Designing a nanobody against an Acidiferrobacteraceae Rieske protein

The target is a Rieske domain-containing protein from an Acidiferrobacteraceae bacterium: MTTELIHIANTTDIEPSGMFRAIINGHAYLVAHIDNEYYCTDDLCTHEDSSLYLGSLHGDCVSCTLHGSRFNLKTGEPLDEPAIEALKTYQVTQDGDKLLINPKPT

The starting nanobody, numbered sequentially along its chain: QVQLQESGGGLVQAGGSLRLSCAASGTIFGIDYMGWYRQAPGKERELVAGIETSGRIYYADSVKSRFTISRDNAKNTVYLQMNSLKPEDTAVYYCAAGSLRISGRMYWGQGTQVTVSS

Modelled complex:
Amino acid sequence: MTTELIHIANTTDIEPSGMFRAIINGHAYLVAHIDNEYYCTDDLCTHEDSSLYLGSLHGDCVSCTLHGSRFNLKTGEPLDEPAIEALKTYQVTQDGDKLLINPKPT
Amino acid sequence: QVQLQESGGGLVQAGGSLRLSCAASGTIFGIDYMGWYRQAPGKERELVAGIETSGRIYYADSVKSRFTISRDNAKNTVYLQMNSLKPEDTAVYYCAAGSLRISGRMYWGQGTQVTVSS
């Protein structure tokens, strides 16, 4: 079954080690440019209702703004308590300057 | 397309105060978040304080009660009042601006140095 891909961002929107917050149909996604690749997760921290976009990206990890919980954006894995639930991640496909995601989580 | 101009950094003795300012210009409609981040040499950049136009405010635990963020919406300017400064507050302080309501990137200033001597 072919899933319709969603245009989430352009490569020019995201500097190396940068982040971009995409809002599609009321759902917020976080797109990160790490090691010349692009990764996409949900933007809301699974521990608390805060935006990871407002945190800090260091390497492949982002810190949550309210309690400093960290997540690996390549895998969605939480690295520090109190967060124990992984972020949903989405497969990113690059088509020229466009970044597309499969909206079905990986 | 958004330019951020920081000012107010400098050298100060421990226990002293500084006030940082950041003015946003350019295509600033849609900007509803501004914040201060800092990075000391050899350390990760961290959120210091942030403010939404809705009035929601964020502080890092390490600066809570000592720092106060405020915003003048008419001037698109955010301020950080830093009191009771400690040597550990020494860092380059960056202003950032973005939107929580429309898709976009965070915009960053070039940074202003704050040095707190013991």
């Amino acid at each position: 079954m072919t899933t319709e891909l969603i245009h989430i961002a352009n490569t020019t929107d995201i500097e190396p080690s940068g982040m971009f917050r995409a809002i599609i149909n009321g759902h917020a996604y976080l797109v990160a440019h790490i090691d010349n690749e692009y990764y996409c997760t949900d933007d809301l921290c699974t521990h608390e209702d805060s935006s990871l976009y407002l945190g800090s990206l260091h390497g492949d990890c982002v810190s949550c703004t309210l309690h400093g919980s960290r997540f690996n954006l390549k895998t969605g894995e939480p690295l520090d308590e109190p967060a124990i639930e992984a972020l949903k991640t989405y497969q990113v496909t690059q088509d020229g300057d466009k970044l597309l995601i499969n909206p079905k989580p990986t | 397309q958004v330019q951020l101009q920081e000012s107010g950094g400098g050298l100060v003795q421990a226990g002293g105060s500084l006030r940082l300012s950041c003015a946003a210009s350019g295509t600033i409609f849609g900007i509803d978040y501004m914040g201060w981040y800092r990075q000391a040499p050899g350390k990760e950049r961290e959120l210091v304080a942030g403010i939404e136009t809705s009035g929601r405010i964020y502080y890092a635990d390490s600066v809570k009660s000592r720092f106060t963020i405020s915003r003048d919406n008419a001037k698109n300017t955010v301020y950080l009042q830093m009191n009771s400064l400690k040597p550990e507050d020494t860092a380059v302080y960056y202003c950032a601006a973005g939107s929580l309501r429309i898709s976009g990137r965070m915009y960053w200033g070039q940074g202003t140095q704050v040095t707190v001597s013991s």

All structures and binding effects described here are predicted by computer, not measured in a laboratory.

1. The first variant changes the binder's arginine 56 to phenylalanine in CDR2 and serine 103 to asparagine in CDR3. Predicted affinity falls sharply from that of the starting design. Arg56 grazes target Asp49 and Leu66, whereas Phe56 finds no lasting partner. Asn103 keeps serine's packing on target Phe20 and hydrogen bond to the Ile23 backbone, and adds contact with Ala22. Binder Leu100 slips off target Tyr53, but these modest shifts do not clearly explain so large a fall.

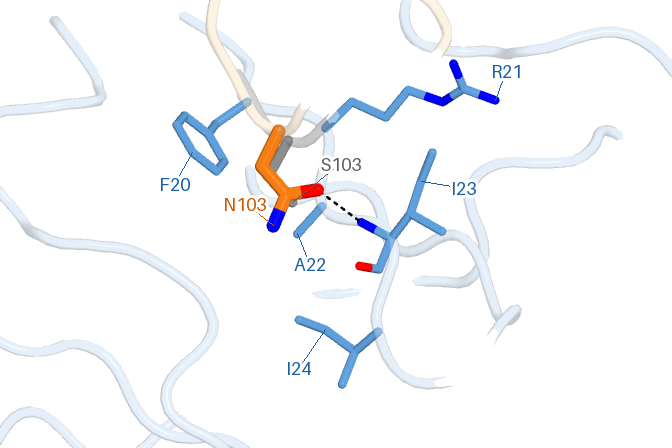
Serine 103 to asparagine near target Phe20, Ala22 and Ile23, with the old side chain gray, the new one orange and target residues blue. Throughout, dashed lines are the polar contacts of just the one model drawn; only those that persist from model to model count as bonds in the text.

2. Glycine 98 to proline and arginine 105 to glutamine, both in CDR3, bring a steep fall in predicted affinity. The variant has no reliable binding pose. Arg105 had formed a salt bridge with target Glu15, which neutral glutamine cannot reproduce, and proline may constrain the loop where Gly98 brushed target Tyr53.

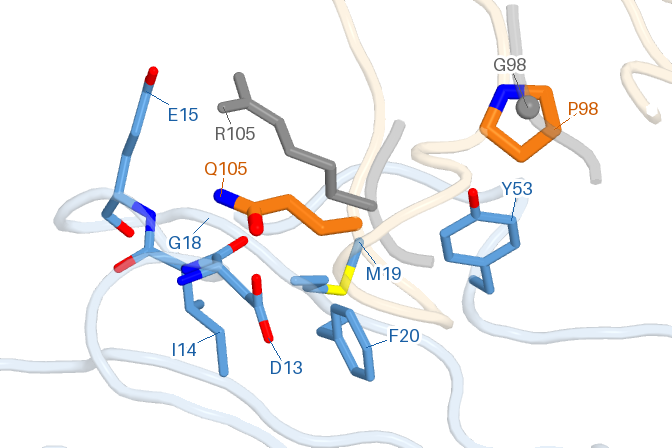
Glycine 98 to proline and arginine 105 to glutamine, overlaid on the earlier pose near target Glu15 and Tyr53.

3. With serine 99 to tryptophan and arginine 105 to leucine in CDR3, predicted affinity falls. Trp99, like serine, only skims target Arg21. Leu105 rests against target Asp13 and Phe20 but loses the salt bridge and the backbone hydrogen bond to target Tyr53. Binder Leu100 also stops packing on target Arg21 and Tyr53. Greasy contact seems a poor substitute for the charge pair.

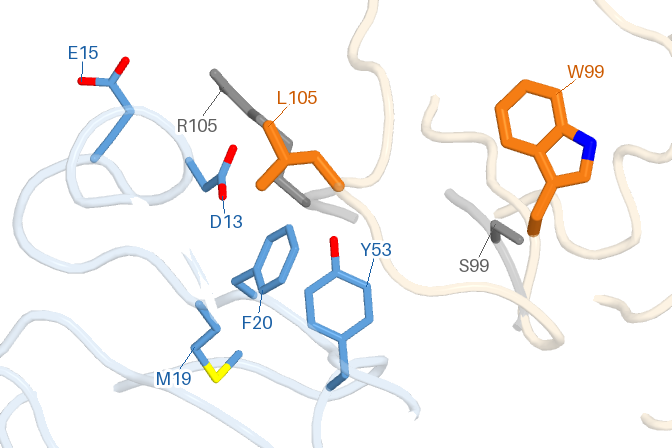
Serine 99 to tryptophan and arginine 105 to leucine, with target Asp13, Glu15 and Phe20.

4. Tyrosine 33 to tryptophan in CDR1 and arginine 101 to leucine in CDR3 leave predicted affinity about level. Trp33 covers target Leu54 as tyrosine did, and position 101 stays peripheral. Binder Glu44 gains a hydrogen bond to target Ser63, while binder Tyr58 and Leu100 lose some packing. Either aromatic ring appears acceptable at 33, but the starting design remains the best so far.

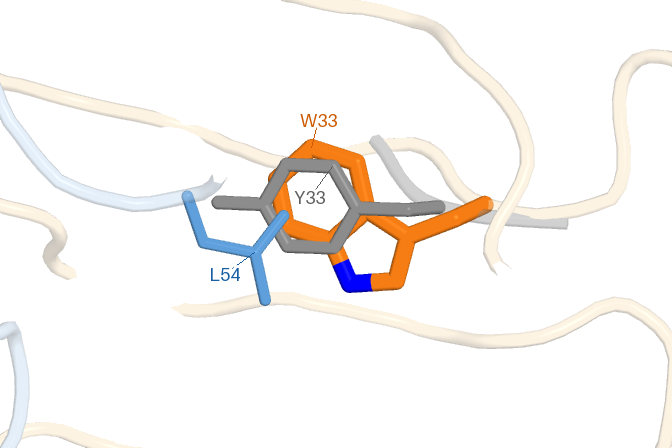
Tyrosine 33 to tryptophan beside target Leu54.

5. This variant combines tyrosine 33 to glycine with serine 99 to tryptophan. Predicted affinity drops far, and no dependable pose emerges. Glycine removes the ring that lay against target Leu54, plausibly uncovering that hydrophobic side chain. The bulky Trp99 may contribute too.

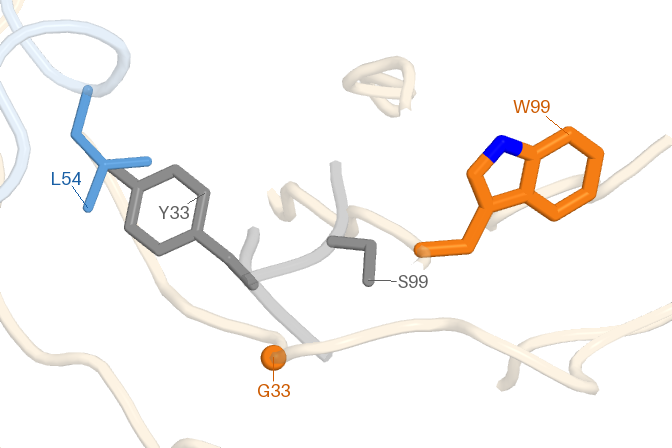
Tyrosine 33 to glycine and serine 99 to tryptophan, with target Leu54.

6. Changing arginine 101 to threonine and arginine 105 to proline lowers predicted affinity greatly, leaving the pose uncertain. Arg101 hardly engaged the target, so position 105 is the likelier cause. Proline has neither a charge for target Glu15 nor a backbone NH to donate a hydrogen bond.

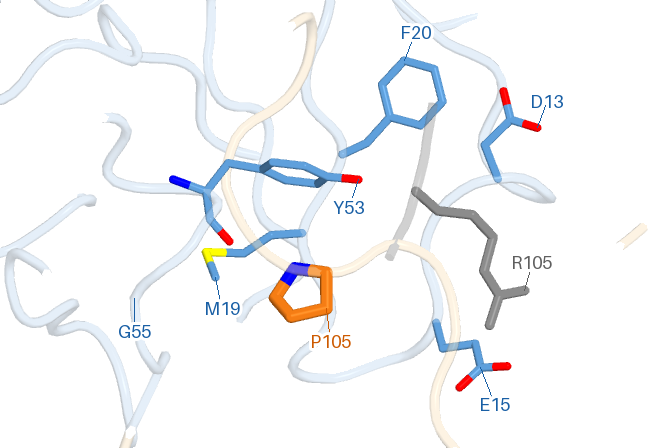
Arginine 105 to proline, overlaid on the earlier pose near target Glu15 and Tyr53.

7. Next come serine 103 to alanine and arginine 105 to tyrosine. The fall in predicted affinity is large, with no settled pose. Alanine lacks the hydroxyl that bonded to the target's Ile23 backbone, and tyrosine cannot form the salt bridge, so two polar anchors are probably lost together.

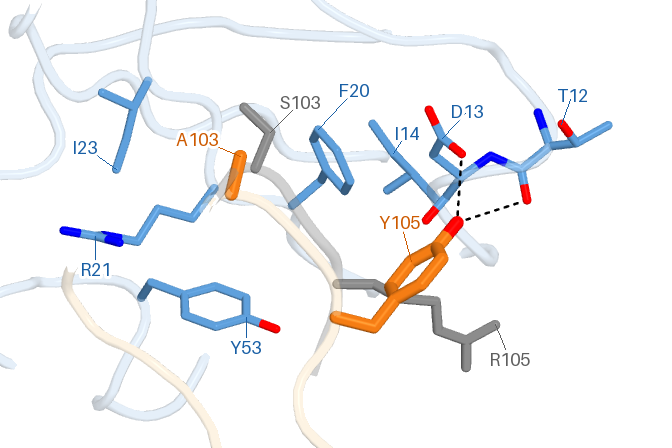
Serine 103 to alanine and arginine 105 to tyrosine, with target Asp13, Phe20 and Ile23.

8. Tyrosine 58 to histidine in CDR2 accompanies arginine 105 to leucine, and predicted affinity falls. His58 keeps tyrosine's contacts with target Leu54 and Leu66, adding packing and a hydrogen bond with Thr65. Leu105, however, holds no stable contact. Binder Leu100 and Met106 also loosen their hold on the target's Tyr53–Leu54 pair. Any benefit from histidine is apparently outweighed by the CDR3 losses.

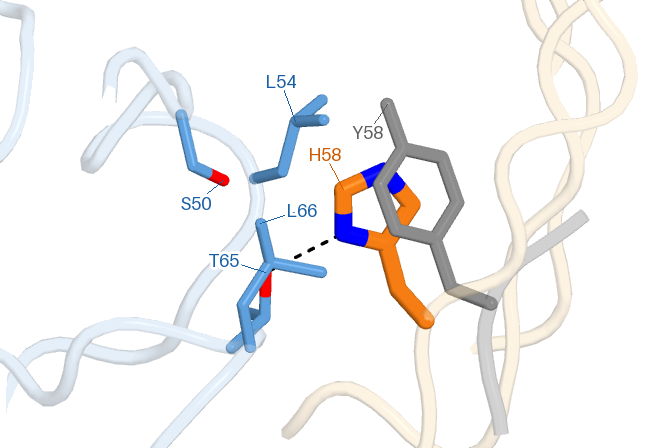
Tyrosine 58 to histidine, with target Leu54, Thr65 and Leu66.

9. Arginine 105 to leucine, now with methionine 106 to glycine in CDR3, sends predicted affinity far down. No convincing pose remains. Met106 had packed on target Tyr53 and Leu54, and glycine has no side chain to do so. The other Leu105 variants kept a pose, which suggests that losing methionine adds to the damage.

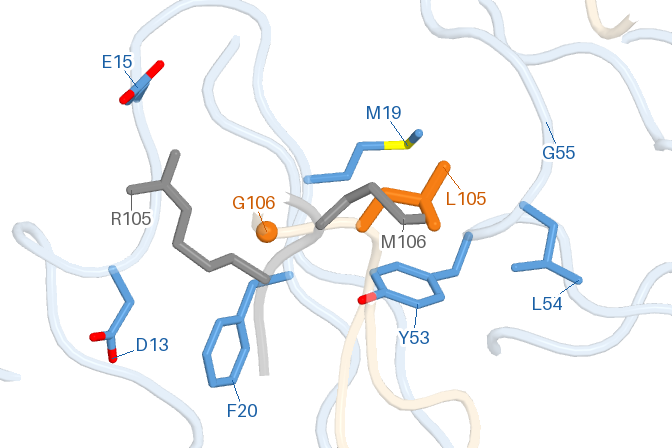
Arginine 105 to leucine and methionine 106 to glycine, overlaid on the earlier pose near target Glu15, Tyr53 and Leu54.

10. With leucine 100 to phenylalanine and arginine 101 to asparagine in CDR3, predicted affinity rises. Phe100 retains leucine's backbone hydrogen bond to target Arg21 and its packing on Arg21, Tyr53 and Leu54, and also reaches Ser51. A backbone hydrogen bond to target Tyr53 appears at binder Ser99 as one disappears at Met106, and binder Tyr58 leaves target Leu66. The broader ring probably fills this patch better, although Asn101, still peripheral, may help by removing a positive charge near target Arg21. Both changes are carried forward in the new best design so far.

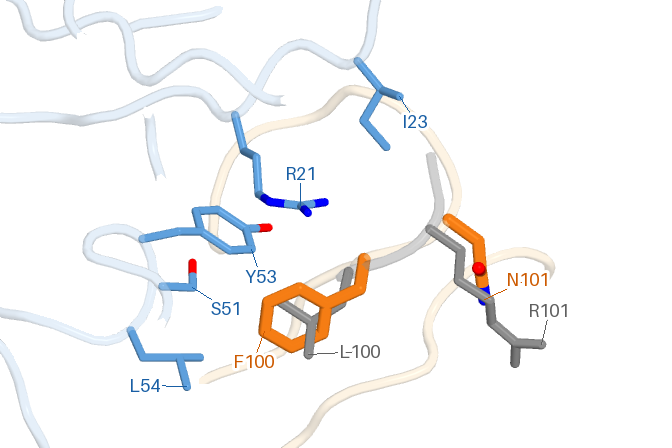
Leucine 100 to phenylalanine and arginine 101 to asparagine, with target Arg21, Ser51, Tyr53 and Leu54.

11. Glycine 98 to alanine and phenylalanine 100 to valine cause predicted affinity to fall heavily against the best design so far. Val100 keeps the backbone bond to target Arg21 but packs only on Leu54. Ala98 now presses on target Tyr53, whose hydrogen bonding shifts from the backbone of binder Ser99 to Gly104 and Met106. Valine seems too short to span the patch, though alanine could also disturb the loop.

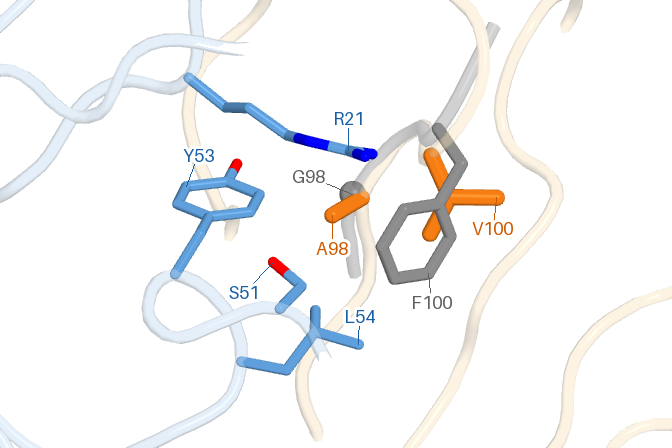
Glycine 98 to alanine and phenylalanine 100 to valine, with target Arg21, Ser51, Tyr53 and Leu54.

12. The variant with glycine 104 to phenylalanine and arginine 105 to isoleucine in CDR3 shows a severe fall in predicted affinity. Its pose is unresolved. Gly104 had paired backbone to backbone with target Arg21. A rigid ring might crowd that pairing, but the loss of arginine's salt bridge prevents a verdict on position 104 alone.

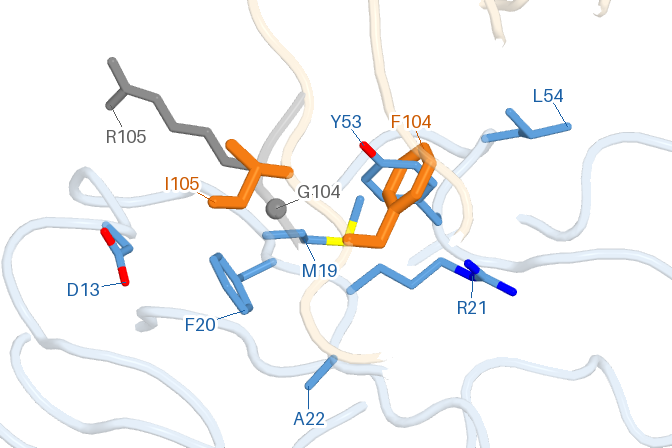
Glycine 104 to phenylalanine and arginine 105 to isoleucine, overlaid on the earlier pose near target Phe20, Arg21 and Tyr53.

13. After tyrosine 33 to leucine and serine 103 to aspartate, predicted affinity is much lower and the pose is unreliable. Leucine may cover target Leu54 less fully than a ring does. Aspartate puts a charge, costly to bury, where serine sat against target Phe20 and the Ile23 backbone.

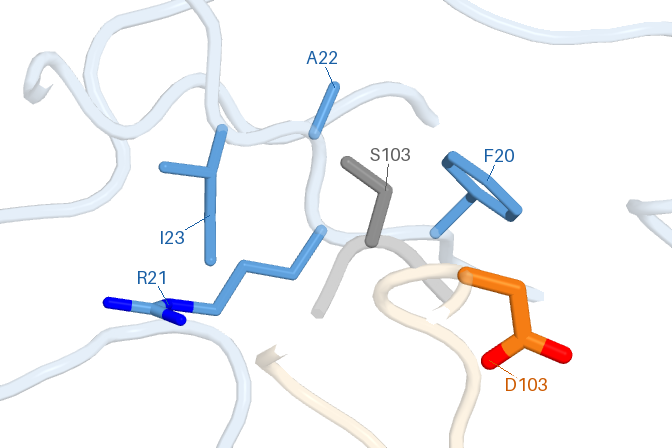
Serine 103 to aspartate, overlaid on the earlier pose near target Phe20 and Ile23.

14. Changing isoleucine 102 to tyrosine and glycine 104 to methionine in CDR3 raises predicted affinity. Tyr102 grazes target Ile23, as isoleucine did, and now Arg21. Met104 preserves the backbone pairing with target Arg21 and adds a backbone hydrogen bond to Tyr53. Binder Arg105 newly packs on target Asp13 and bonds to the backbones of Thr12 and Asp13. Neither new side chain packs appreciably, so the gain may come from a better-seated loop. This becomes the best design so far, with both changes kept.

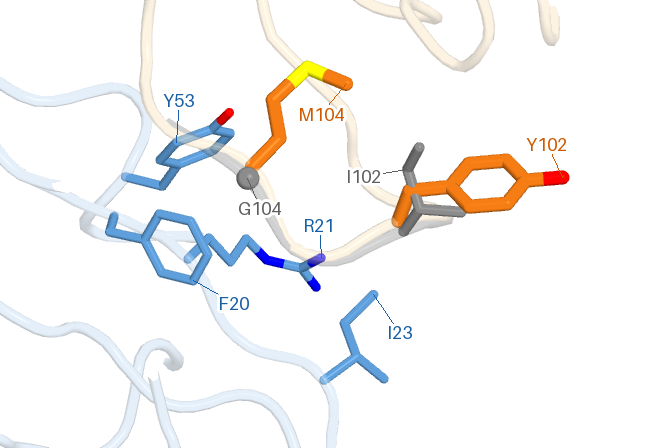
Isoleucine 102 to tyrosine and glycine 104 to methionine, with target Arg21, Ile23 and Tyr53.

15. Methionine 104 to isoleucine and methionine 106 to valine make predicted affinity fall steeply, with no trustworthy pose. The methionine backbones had paired with those of target Arg21 and Met19, respectively, and Met106 packed on target Tyr53. Both replacements branch close to the backbone and may fit this close approach poorly.

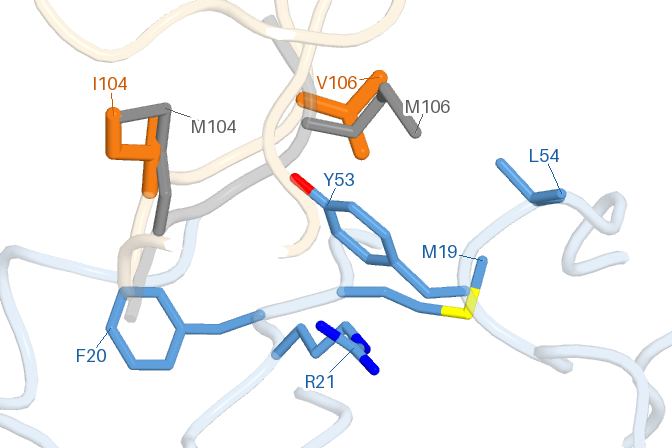
Methionine 104 to isoleucine and methionine 106 to valine, with target Met19, Arg21 and Tyr53.

16. Tyrosine 33 to asparagine is paired with arginine 105 to phenylalanine. Predicted affinity falls a long way, and the variant finds no clear pose. Polar asparagine is probably a poor cover for target Leu54, while phenylalanine cannot supply arginine's side-chain bonds to target Thr12, Asp13 and Glu15.

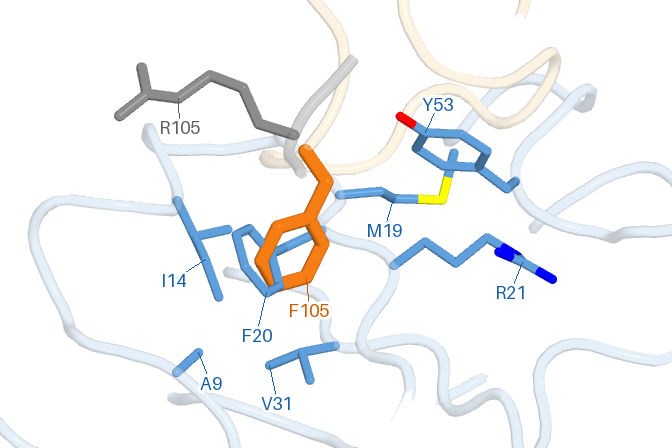
Arginine 105 to phenylalanine, overlaid on the earlier pose near target Ile14, Phe20 and Tyr53.

The best design overall is variant 14, which carries Phe100, Asn101, Tyr102 and Met104. It has higher predicted affinity than the start and a confidently modelled interface.

Its sequence is: QVQLQESGGGLVQAGGSLRLSCAASGTIFGIDYMGWYRQAPGKERELVAGIETSGRIYYADSVKSRFTISRDNAKNTVYLQMNSLKPEDTAVYYCAAGSFNYSMRMYWGQGTQVTVSS

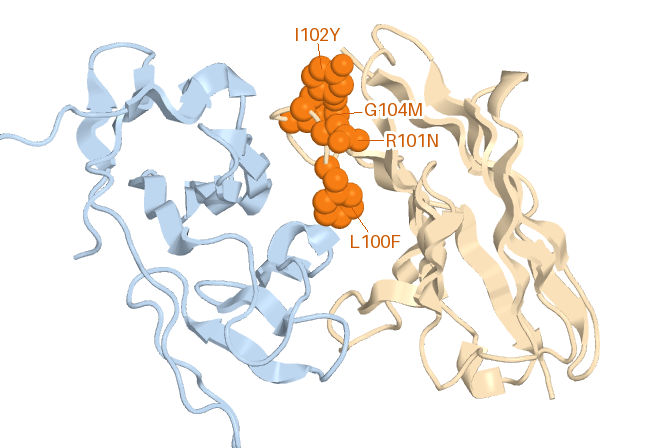
The final complex, with the target pale blue, the binder pale orange and side chains that differ from the start as orange spheres.

The predictions favor a binder that lays CDR3 along the target's Met19–Ile23 strand while covering its Tyr53–Leu54 helical patch. At binder position 100 they favor a broad hydrophobic ring, and at 33 an aromatic residue over target Leu54. Position 105 is best kept as arginine, facing target Asp13 and Glu15, since every variant replacing it loses predicted affinity. Small, neutral serine suits 103, and unbranched methionine suits 104 and 106. Positions 101 and 102 lie at the edge and appear more tolerant.

The supporting contacts stay in place: binder Tyr37 and Tyr58 on target Leu54, Glu44 on target His58, Leu47 on target Thr65, and the Arg45 backbone bonded to target Ser56 and His58. Because every variant carries two changes, these preferences are inferences. The predictions argue against removing the charge at 105, shrinking 33, 100 or 106, replacing glycine at 98, or putting branched side chains at 104 and 106.